Scientist: How does a nanobody grip a surface where small, greasy side chains lie among long, positively charged ones? That is the problem posed by this site on an archaeal thioredoxin family protein.

The target sequence is: MPHVIEVFTAGCPLCRSTLGMVEIGKCASCLLIERDLAKPDVRVHRLARKYGIRAAPTIVVDGKIKVEGKPDFLWMCGDDFYARLEREFPLHPSRKALDQPESDLEL

The starting nanobody is: QVQLQESGGGLVQAGGSLRLSCAVSGITVSSYIMYWYRQAPGKQRELVAIILPGGTAAYADSAKGRFTISRDNTKNTVYLQMDNLKPEDTAVYYCNASDSDSDYWGQGTQVTVSS

Modelled complex:
């Protein structure tokens, strides 16, 4: 299944190496998009705020997986890999989701 | 009530330096993406620098090598150190704090660089 892989970058050597590693490891059908924070692109900055980007590089997959920093593992192709990423690096950590937004939680 | 207040602008000769400050209250600067923008007369507002919650900085091409964004979390303040200033840097400089739900702006501070 093709994935959309967004890499938020800040013009750093670690950012370049992360882009290269993902490009080599991803499936051919997957889309790799660089989101360069040094550019004034309104959409890039809107997405950075939406995803809560805290560091560069940061990899966001399908808007539901967020890996901060250069991964210490190789990027791979395959459903098992992305299932593990979603389990280990959810964009919205399950602590808040699993606690359920009970009516007594304050916003 | 969130307030962002810029200071440190003024008149400086080309080649000089200024340090802008953005004092923030009502929010914690390290929880937001913090930006410096500038707007010259008759031009659109443009990005200058960004500092992410984790401390990573990024710079527009016009600022690279000359400007440095930094943050002091104990003072809840963001800075823009501007070195080797040029007449083209003349603008009102704005501080901005953004996250997924919120977008806060200061009133701006004028920087004027004379040749």
């Amino acid at each position: 299944m093709p994935h959309v892989i967004e890499v938020f970058t800040a013009g750093c050597p670690l950012c370049r190496s992360t882009l290269g590693m993902v490009e080599i490891g991803k499936c051919a059908s997957c889309l790799l998009i660089e989101r360069d924070l040094a550019k004034p692109d309104v959409r890039v900055h809107r997405l950075a705020r939406k995803y809560g980007i805290r560091a560069a590089p940061t990899i966001v997959v399908d808007g539901k997986i967020k890996v901060e920093g250069k991964p210490d593992f190789l990027w791979m192709c395959g459903d098992d890999f992305y299932a593990r990423l979603e389990r280990e690096f959810p964009l919205h950590p399950s602590r808040k989701a699993l606690d359920q937004p009970e009516s007594d939680l304050e916003l | 009530q969130v307030q962002l207040q810029e200071s440190g602008g003024g008149l400086v000769q080309a080649g000089g330096s200024l340090r802008l400050s953005c004092a923030v209250s009502g929010i914690t600067v390290s929880s937001y993406i913090m930006y410096w923008y500038r707007q010259a007369p008759g031009k659109q507002r443009e990005l200058v620098a960004i500092i992410l919650p984790g401390g990573t900085a990024a710079y527009a091409d016009s600022a690279k090598g000359r400007f440095t964004i930094s943050r002091d979390n104990t003072k809840n303040t963001v800075y823009l150190q501007m070195d080797n200033l040029k007449p083209e840097d003349t603008a009102v400089y704005y501080c901005n704090a953004s996250d997924s739900d919120s977008d806060y702006w200061g009133q701006g501070t004028q920087v004027t660089v004379s040749s």

Colleague: It has to cover the nonpolar patches while leaving the charges access to water or a partner. The site includes a helix carrying His45, Ala48 and Arg49, and loops carrying Ala10, Leu37 to Pro40, and Arg54 to Ala56. All structures and binding effects here are computed, with none measured. Numbering is sequential along each chain and follows no antibody scheme.

Scientist: The first design combines Ile33Thr, Pro53Ile, Ala58Val and Ser100Arg in the nanobody. Ile33 rests on the target's Ala48 and Arg49, Pro53 on Arg54, and Ala58 on Ala10, Leu37 and Ala38. Ser100 grazes Arg49 and Lys50. What happens?

Colleague: Predicted binding is much weaker, and no reliable arrangement of the complex emerges. Adding arginine near two positive target residues could hurt, but the mutations cannot be judged separately.

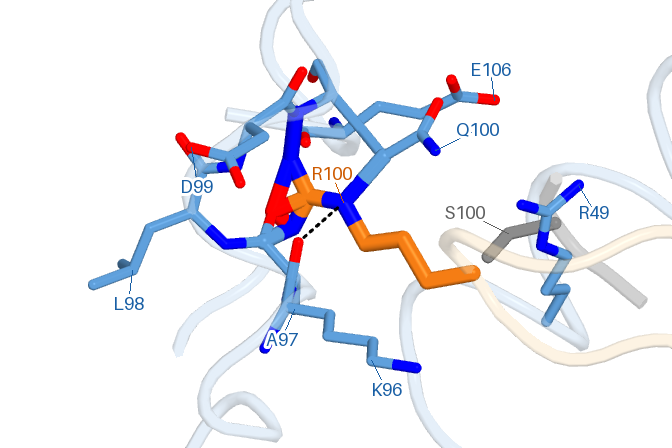
Ser100Arg with the target's Arg49, Lys96 to Gln100 and Glu106; in close-ups the old side chain is gray, the new one orange and target residues blue. Only one of the repeated predictions is pictured each time, with dashes for its possible hydrogen bonds; a bond that most other predictions lack is treated as absent in the text.

Scientist: What about Ile33Trp, Pro53Ile, Ala57Pro and Ser98Asp? Besides the Ile33 and Pro53 contacts, the binder's Ala57 brushes the target's Ala10, and Ser98 lies against Arg49.

Colleague: The set is strongly disfavored by the calculation, and the nanobody's placement is uncertain. Aspartate might seem a natural partner for Arg49, but any benefit is hidden in this company.

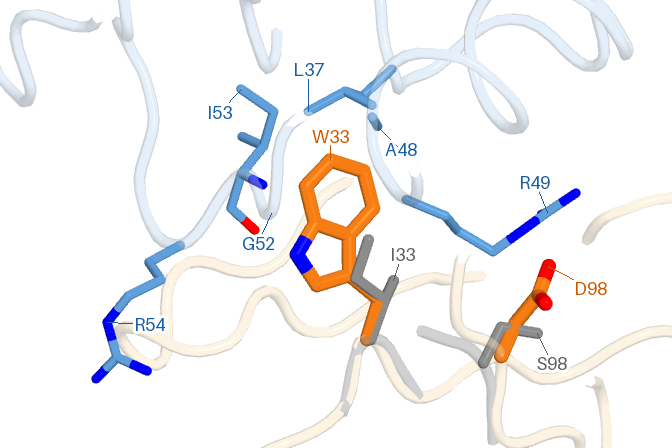
Ile33Trp and Ser98Asp laid onto the earlier pose, with target residues including Ala48, Arg49 and Arg54.

Scientist: And Ser98Lys alone, replacing that CDR3 serine against the target's Arg49?

Colleague: That is a predicted loss, with no trustworthy structure to inspect. A long positive side chain beside arginine plausibly brings repulsion and crowding.

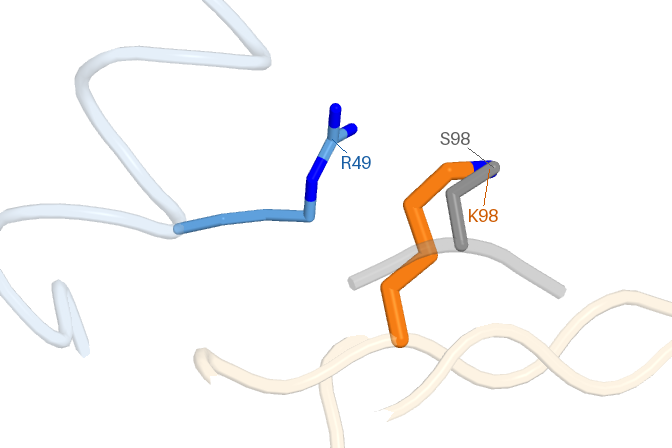
Ser98Lys with the target's Arg49.

Scientist: Take Tyr35Gly, Leu52Arg, Tyr59Trp and Asp99Trp. The binder's Tyr35 leans on His45 and hydrogen-bonds to it and to Arg49. Leu52 meets Leu37, Arg54 and Ala55, while Tyr59 skims Ala38 and Asp99 skims Arg49.

Colleague: Together they are predicted to destabilize the complex greatly, leaving its geometry unresolved. Removing the tyrosine ring and putting charge into a nonpolar contact are both suspects, though neither is isolated.

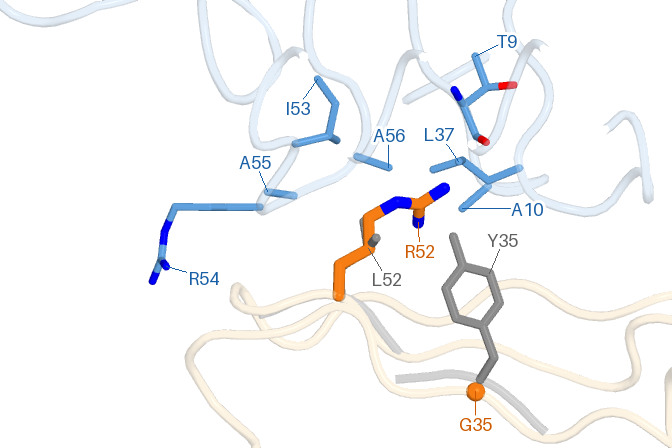
Leu52Arg and Tyr35Gly laid onto the earlier pose, with target residues including Leu37, Arg54 and Ala55.

Scientist: Suppose the only mutation is Leu52Ile, at that CDR2 contact with the target's Leu37, Arg54 and Ala55.

Colleague: The predicted loss is large, and the nanobody finds no convincing position. Isoleucine is just as greasy but branches closer to the backbone, so shape probably matters here.

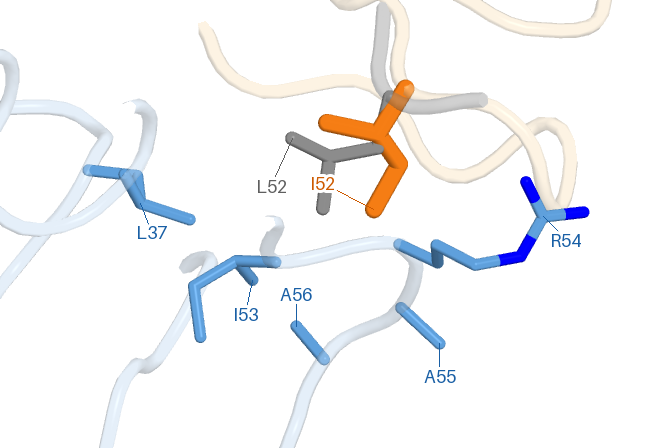
Leu52Ile laid onto the earlier pose, with the target's Leu37 and Ile53 to Ala56.

Scientist: The binder's Gly54 makes a main-chain hydrogen bond with the backbone of the target's Arg54. How does Gly54Asp fare?

Colleague: It is predicted to weaken binding. The hydrogen bond survives, Asp54 touches Arg54 and Ala55, and the binder's Ser100 settles against Lys50. Those added contacts don't explain the loss; perhaps the loop needs glycine's backbone freedom.

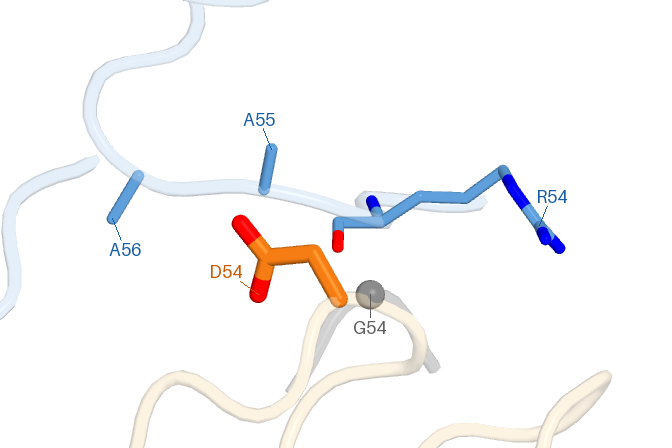
Gly54Asp with the target's Arg54, Ala55 and Ala56.

Scientist: What does Ile33Leu do in CDR1, where isoleucine rests on the target's Ala48 and Arg49?

Colleague: Predicted binding is much stronger, and this design becomes the incumbent, the one later mutations build on. Leu33 touches the same residues, so a change of partners cannot be the reason. Moving the branch outward may fit it better against the alanine and the hydrocarbon stretch of the arginine.

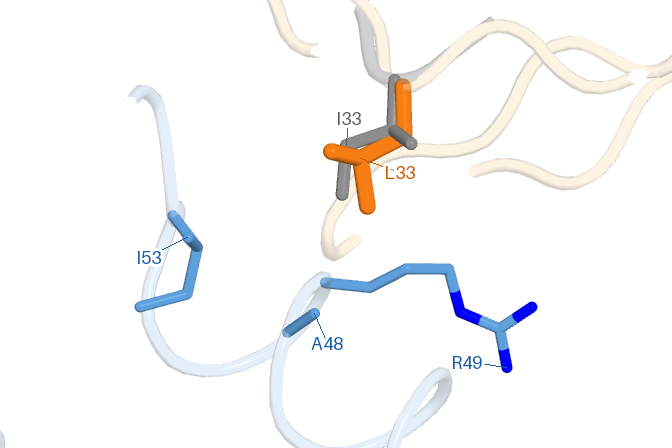
Ile33Leu with the target's Ala48, Arg49 and Ile53.

Scientist: With Leu33 in place, consider Ser98Pro. The serine still lies against the target's Arg49.

Colleague: The calculation strongly disfavors it. Pro98 contacts Arg49 and Gly52, but the nanobody sits in a different pose. Proline restricts the backbone and removes both its amide hydrogen and the serine hydroxyl, which may unsettle CDR3.

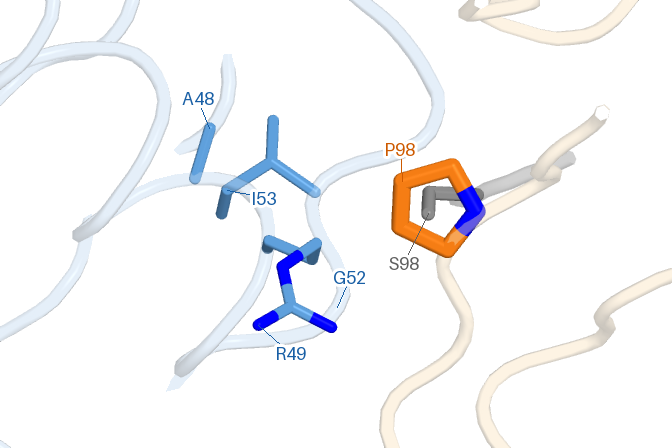
Ser98Pro with the old binder laid onto the new pose, showing the target's Ala48, Arg49, Gly52 and Ile53.

Scientist: How about Ala58Ser? The binder's alanine nestles among the target's Ala10, Leu37 and Ala38.

Colleague: That brings a large predicted loss. Ser58 keeps only the Ala10 contact. A hydroxyl is probably costly in this nonpolar patch, where it would give up water without an obvious replacement partner.

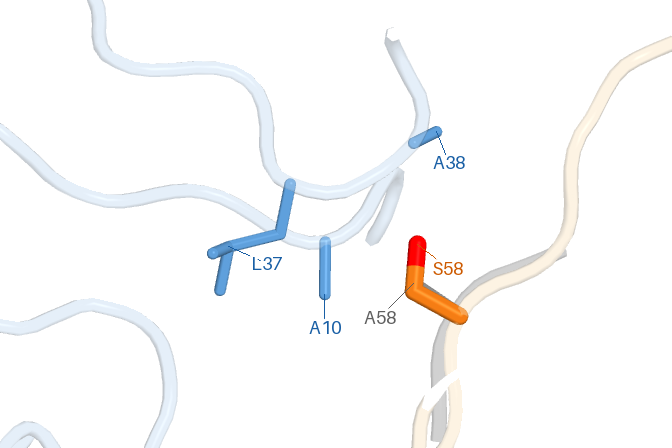
Ala58Ser with the target's Ala10, Leu37 and Ala38.

Scientist: Next door, the binder's Tyr59 only brushes the target's Ala38. What comes of Tyr59Ser?

Colleague: It is favored by the calculation and joins Leu33 in the incumbent. Ser59 brushes Ala38 just as lightly, and the binder's Ala58 actually loses touch with Leu37. The contacts don't account for this gain.

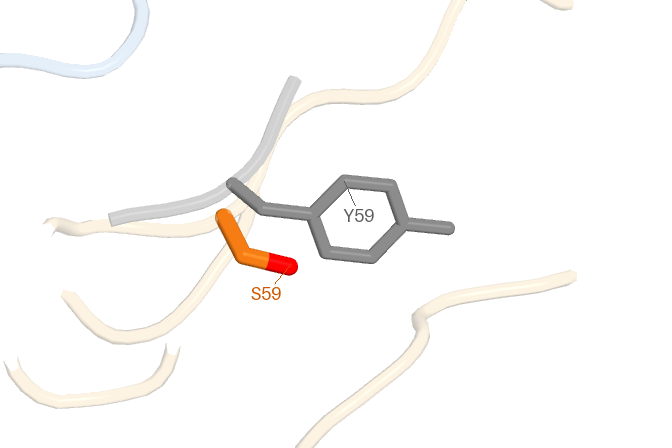
Tyr59Ser, with no target residue close enough to be drawn.

Scientist: And Pro53Arg, where the CDR2 proline lies against the target's Arg54?

Colleague: It is predicted to weaken binding sharply, and no dependable pose results. Arginine would put like charges together, and losing proline may loosen the loop. The latter could also apply to the earlier designs containing Pro53Ile.

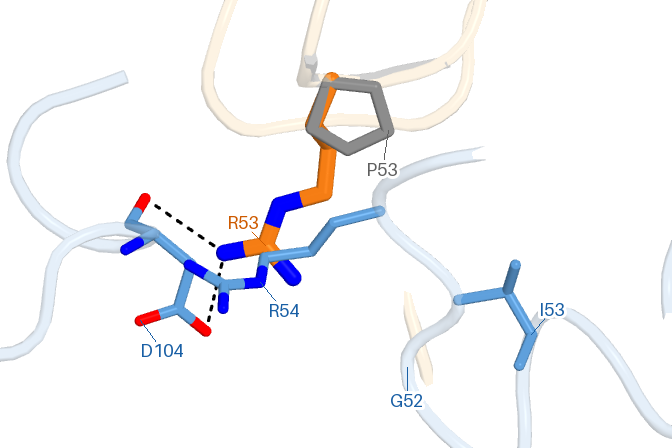
Pro53Arg with the target's Gly52, Ile53, Arg54 and Asp104.

Scientist: Leu33Trp puts a larger side chain where the binder's leucine meets Ala48 and Arg49. What is the prediction?

Colleague: Much weaker predicted binding. Trp33 keeps those contacts, reaches the target's Gly52 and Ile53, and hydrogen-bonds to the Ile53 backbone. The binder's Tyr35 also gains a hydrogen bond to Arg49, which the incumbent lacks, and Thr56 gains one to the target's Ala56 backbone. However, the binder's Ile50 leaves Leu37. The bulky ring may shift the surrounding fit, so more contacts need not mean a better interface.

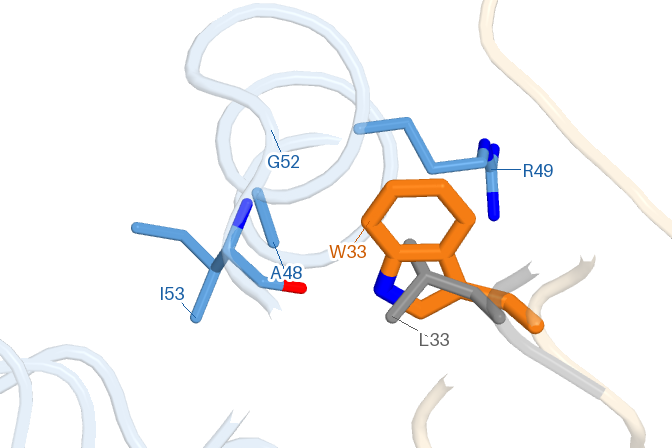
Leu33Trp with the target's Ala48, Arg49, Gly52 and Ile53.

Scientist: In the incumbent, Ala58 touches the target's Ala10 and Ala38. What does Ala58Ile do?

Colleague: Predicted binding is essentially unchanged, so alanine stays. Ile58 adds a contact with Leu37 while the binder's Ile50 loses its own, possibly an even trade. Set beside the serine result, this suggests nonpolar character matters more than size here.

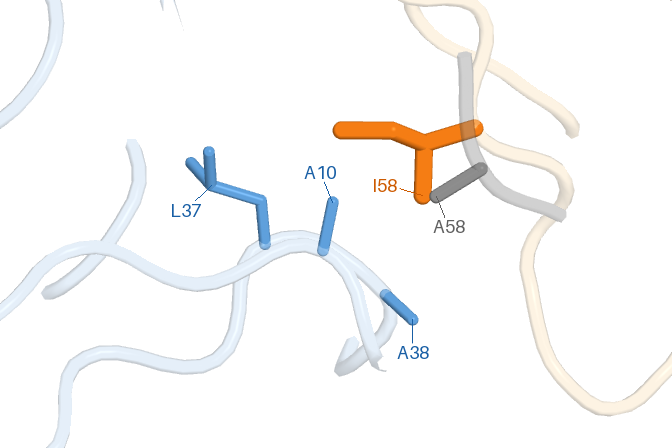
Ala58Ile with the target's Ala10, Leu37 and Ala38.

Scientist: Now Tyr35His. The binder's tyrosine lies against the target's His45 and hydrogen-bonds to it.

Colleague: The mutation is predicted to destabilize the complex severely, with no clear binding arrangement. Histidine is aromatic and can hydrogen-bond, but it is shorter and may not reach where the tyrosine hydroxyl does.

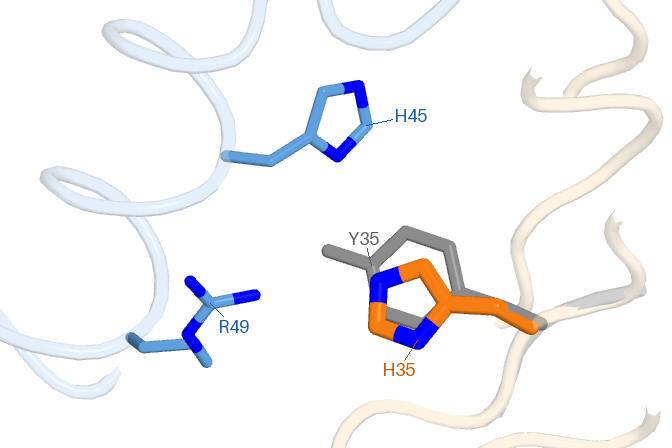
Tyr35His with the target's His45 and Arg49.

Scientist: Consider Leu33Trp, Ser59Tyr, Ser98Asp and Asp101Ser together. Leu33 meets the target's Ala48 and Arg49, Ser59 grazes Ala38, Ser98 touches Arg49, and Asp101 has no consistent target contact.

Colleague: They give a large predicted loss and an uncertain pose. Leu33Trp is already strongly disfavored alone and could be enough to explain it, so we learn little about the others.

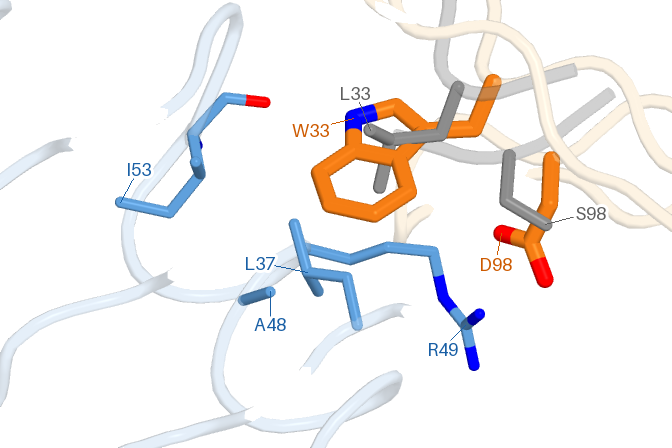
Leu33Trp and Ser98Asp with the target's Leu37, Ala48, Arg49 and Ile53.

Scientist: What of Tyr35Leu, Leu52Ile, Gly54Trp and Ser100Asp? Tyr35 bonds to the target's His45, and Leu52 now contacts Ala56 as well as Leu37, Arg54 and Ala55. Gly54 and Ser100 make backbone-to-backbone hydrogen bonds with Arg54 and Arg49, respectively.

Colleague: This combination is heavily disfavored by the calculation, which cannot place the nanobody reliably. Positions 35, 52 and 54 have each proved sensitive to single mutations, so there are several possible causes.

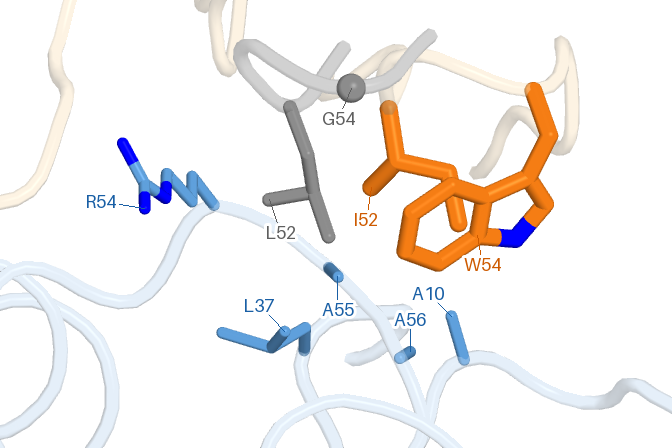
Leu52Ile and Gly54Trp with the target's Ala10, Leu37 and Arg54 to Ala56.

Scientist: And Leu52Phe alone, at that same contact with the target's Leu37, Arg54, Ala55 and Ala56?

Colleague: Predicted binding is far weaker, again without a credible pose. With both isoleucine and phenylalanine disfavored, the likely requirement is leucine's particular shape, beyond simple hydrophobicity.

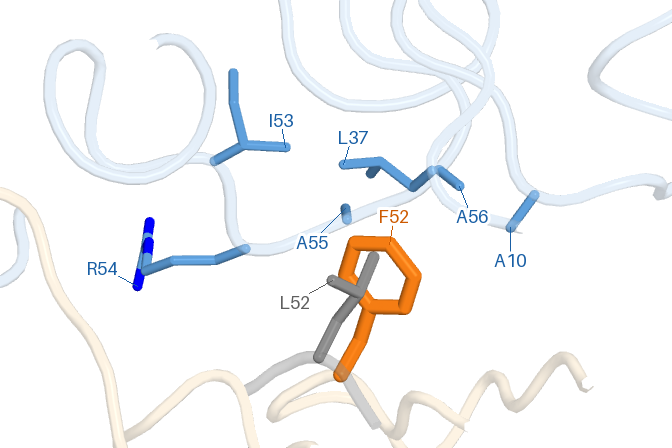
Leu52Phe with the target's Ala10, Leu37 and Ile53 to Ala56.

Scientist: Here are Ile50Leu, Ala57Pro, Ser59Tyr and Ser100Ala. The binder's Ile50 rests on the target's Leu37, Ala57 skims Ala10, Ser59 skims Ala38, and Ser100 has its backbone hydrogen bond to Arg49.

Colleague: The set is predicted to strengthen binding, and all of it passes into the incumbent. Leu50 spans Leu37 and His45, and the binder's Ala58 regains Leu37. Pro57 and Tyr59 keep the same light contacts, while Ala100 loses the hydrogen bond and just brushes Arg49 and Lys50. Leucine's reach or proline's stiffening of CDR2 may help, but no mutation can take the credit alone. Tyrosine's return also shows that Ser59 is not essential.

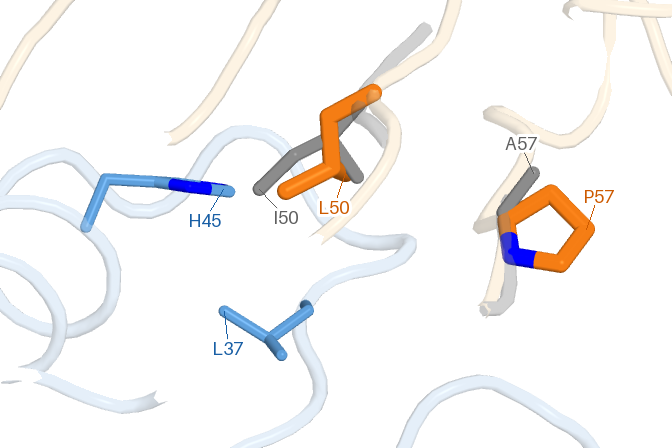
Ile50Leu and Ala57Pro with the target's Leu37 and His45.

Scientist: What about Asp99Trp alone? That CDR3 aspartate makes only glancing contact with the target's Arg49.

Colleague: The calculation shows no appreciable gain or loss, and the incumbent keeps aspartate. Trp99 lies against the target's Gly52, Ile53 and Arg54. Its extra contact may be offset by removing a negative charge near a positive surface.

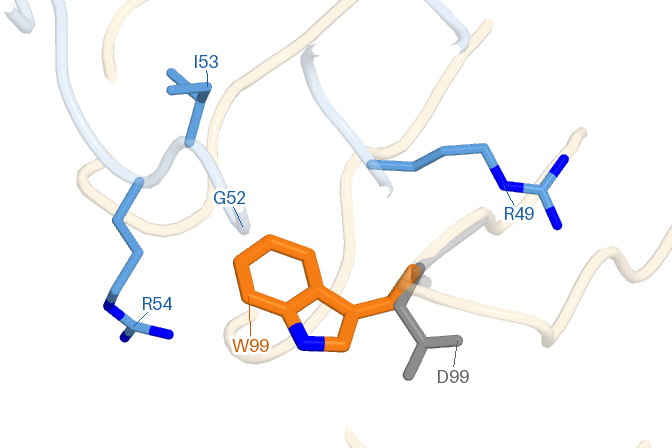
Asp99Trp with the target's Arg49, Gly52, Ile53 and Arg54.

Scientist: Which design comes out best overall?

Colleague: The one carrying Ile33Leu, Ile50Leu, Ala57Pro and Ser100Ala, with position 59 back at its original tyrosine. Its predicted binding is much stronger than the starting nanobody's, and its interface is modelled with confidence.

Its sequence is: QVQLQESGGGLVQAGGSLRLSCAVSGITVSSYLMYWYRQAPGKQRELVALILPGGTPAYADSAKGRFTISRDNTKNTVYLQMDNLKPEDTAVYYCNASDADSDYWGQGTQVTVSS

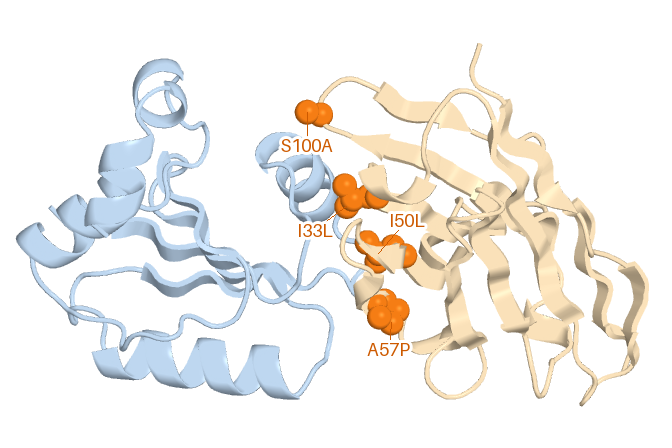
The whole final complex, with the target pale blue, the binder pale orange and side chains that differ from the start as orange spheres.

Scientist: So what does this target want from a binder?

Colleague: The predictions favor closely fitted, medium-sized nonpolar side chains: Leu33 against the target's Arg49, and Leu52 against Leu37 and Arg54 to Ala56. Leu50 bridges Leu37 and His45, though its own contribution is untested. Position 58 should stay nonpolar beside Ala10 and Leu37, with alanine or isoleucine acceptable. Tyr35 supplies a ring and a hydrogen bond for His45, Pro53 and Gly54 hold CDR2 against Arg54, and a small serine suits position 98. In the modelled complex the framework helps too, with Leu47 against the target's Pro40 and Asp61 forming a salt bridge with Lys39.

The predictions argue against positive side chains at binder positions 53 and 98, proline at 98, serine at 58, aspartate at 54, and histidine in place of Tyr35. They also disfavor tryptophan at 33 and either isoleucine or phenylalanine at 52, where fit appears to matter more than added bulk.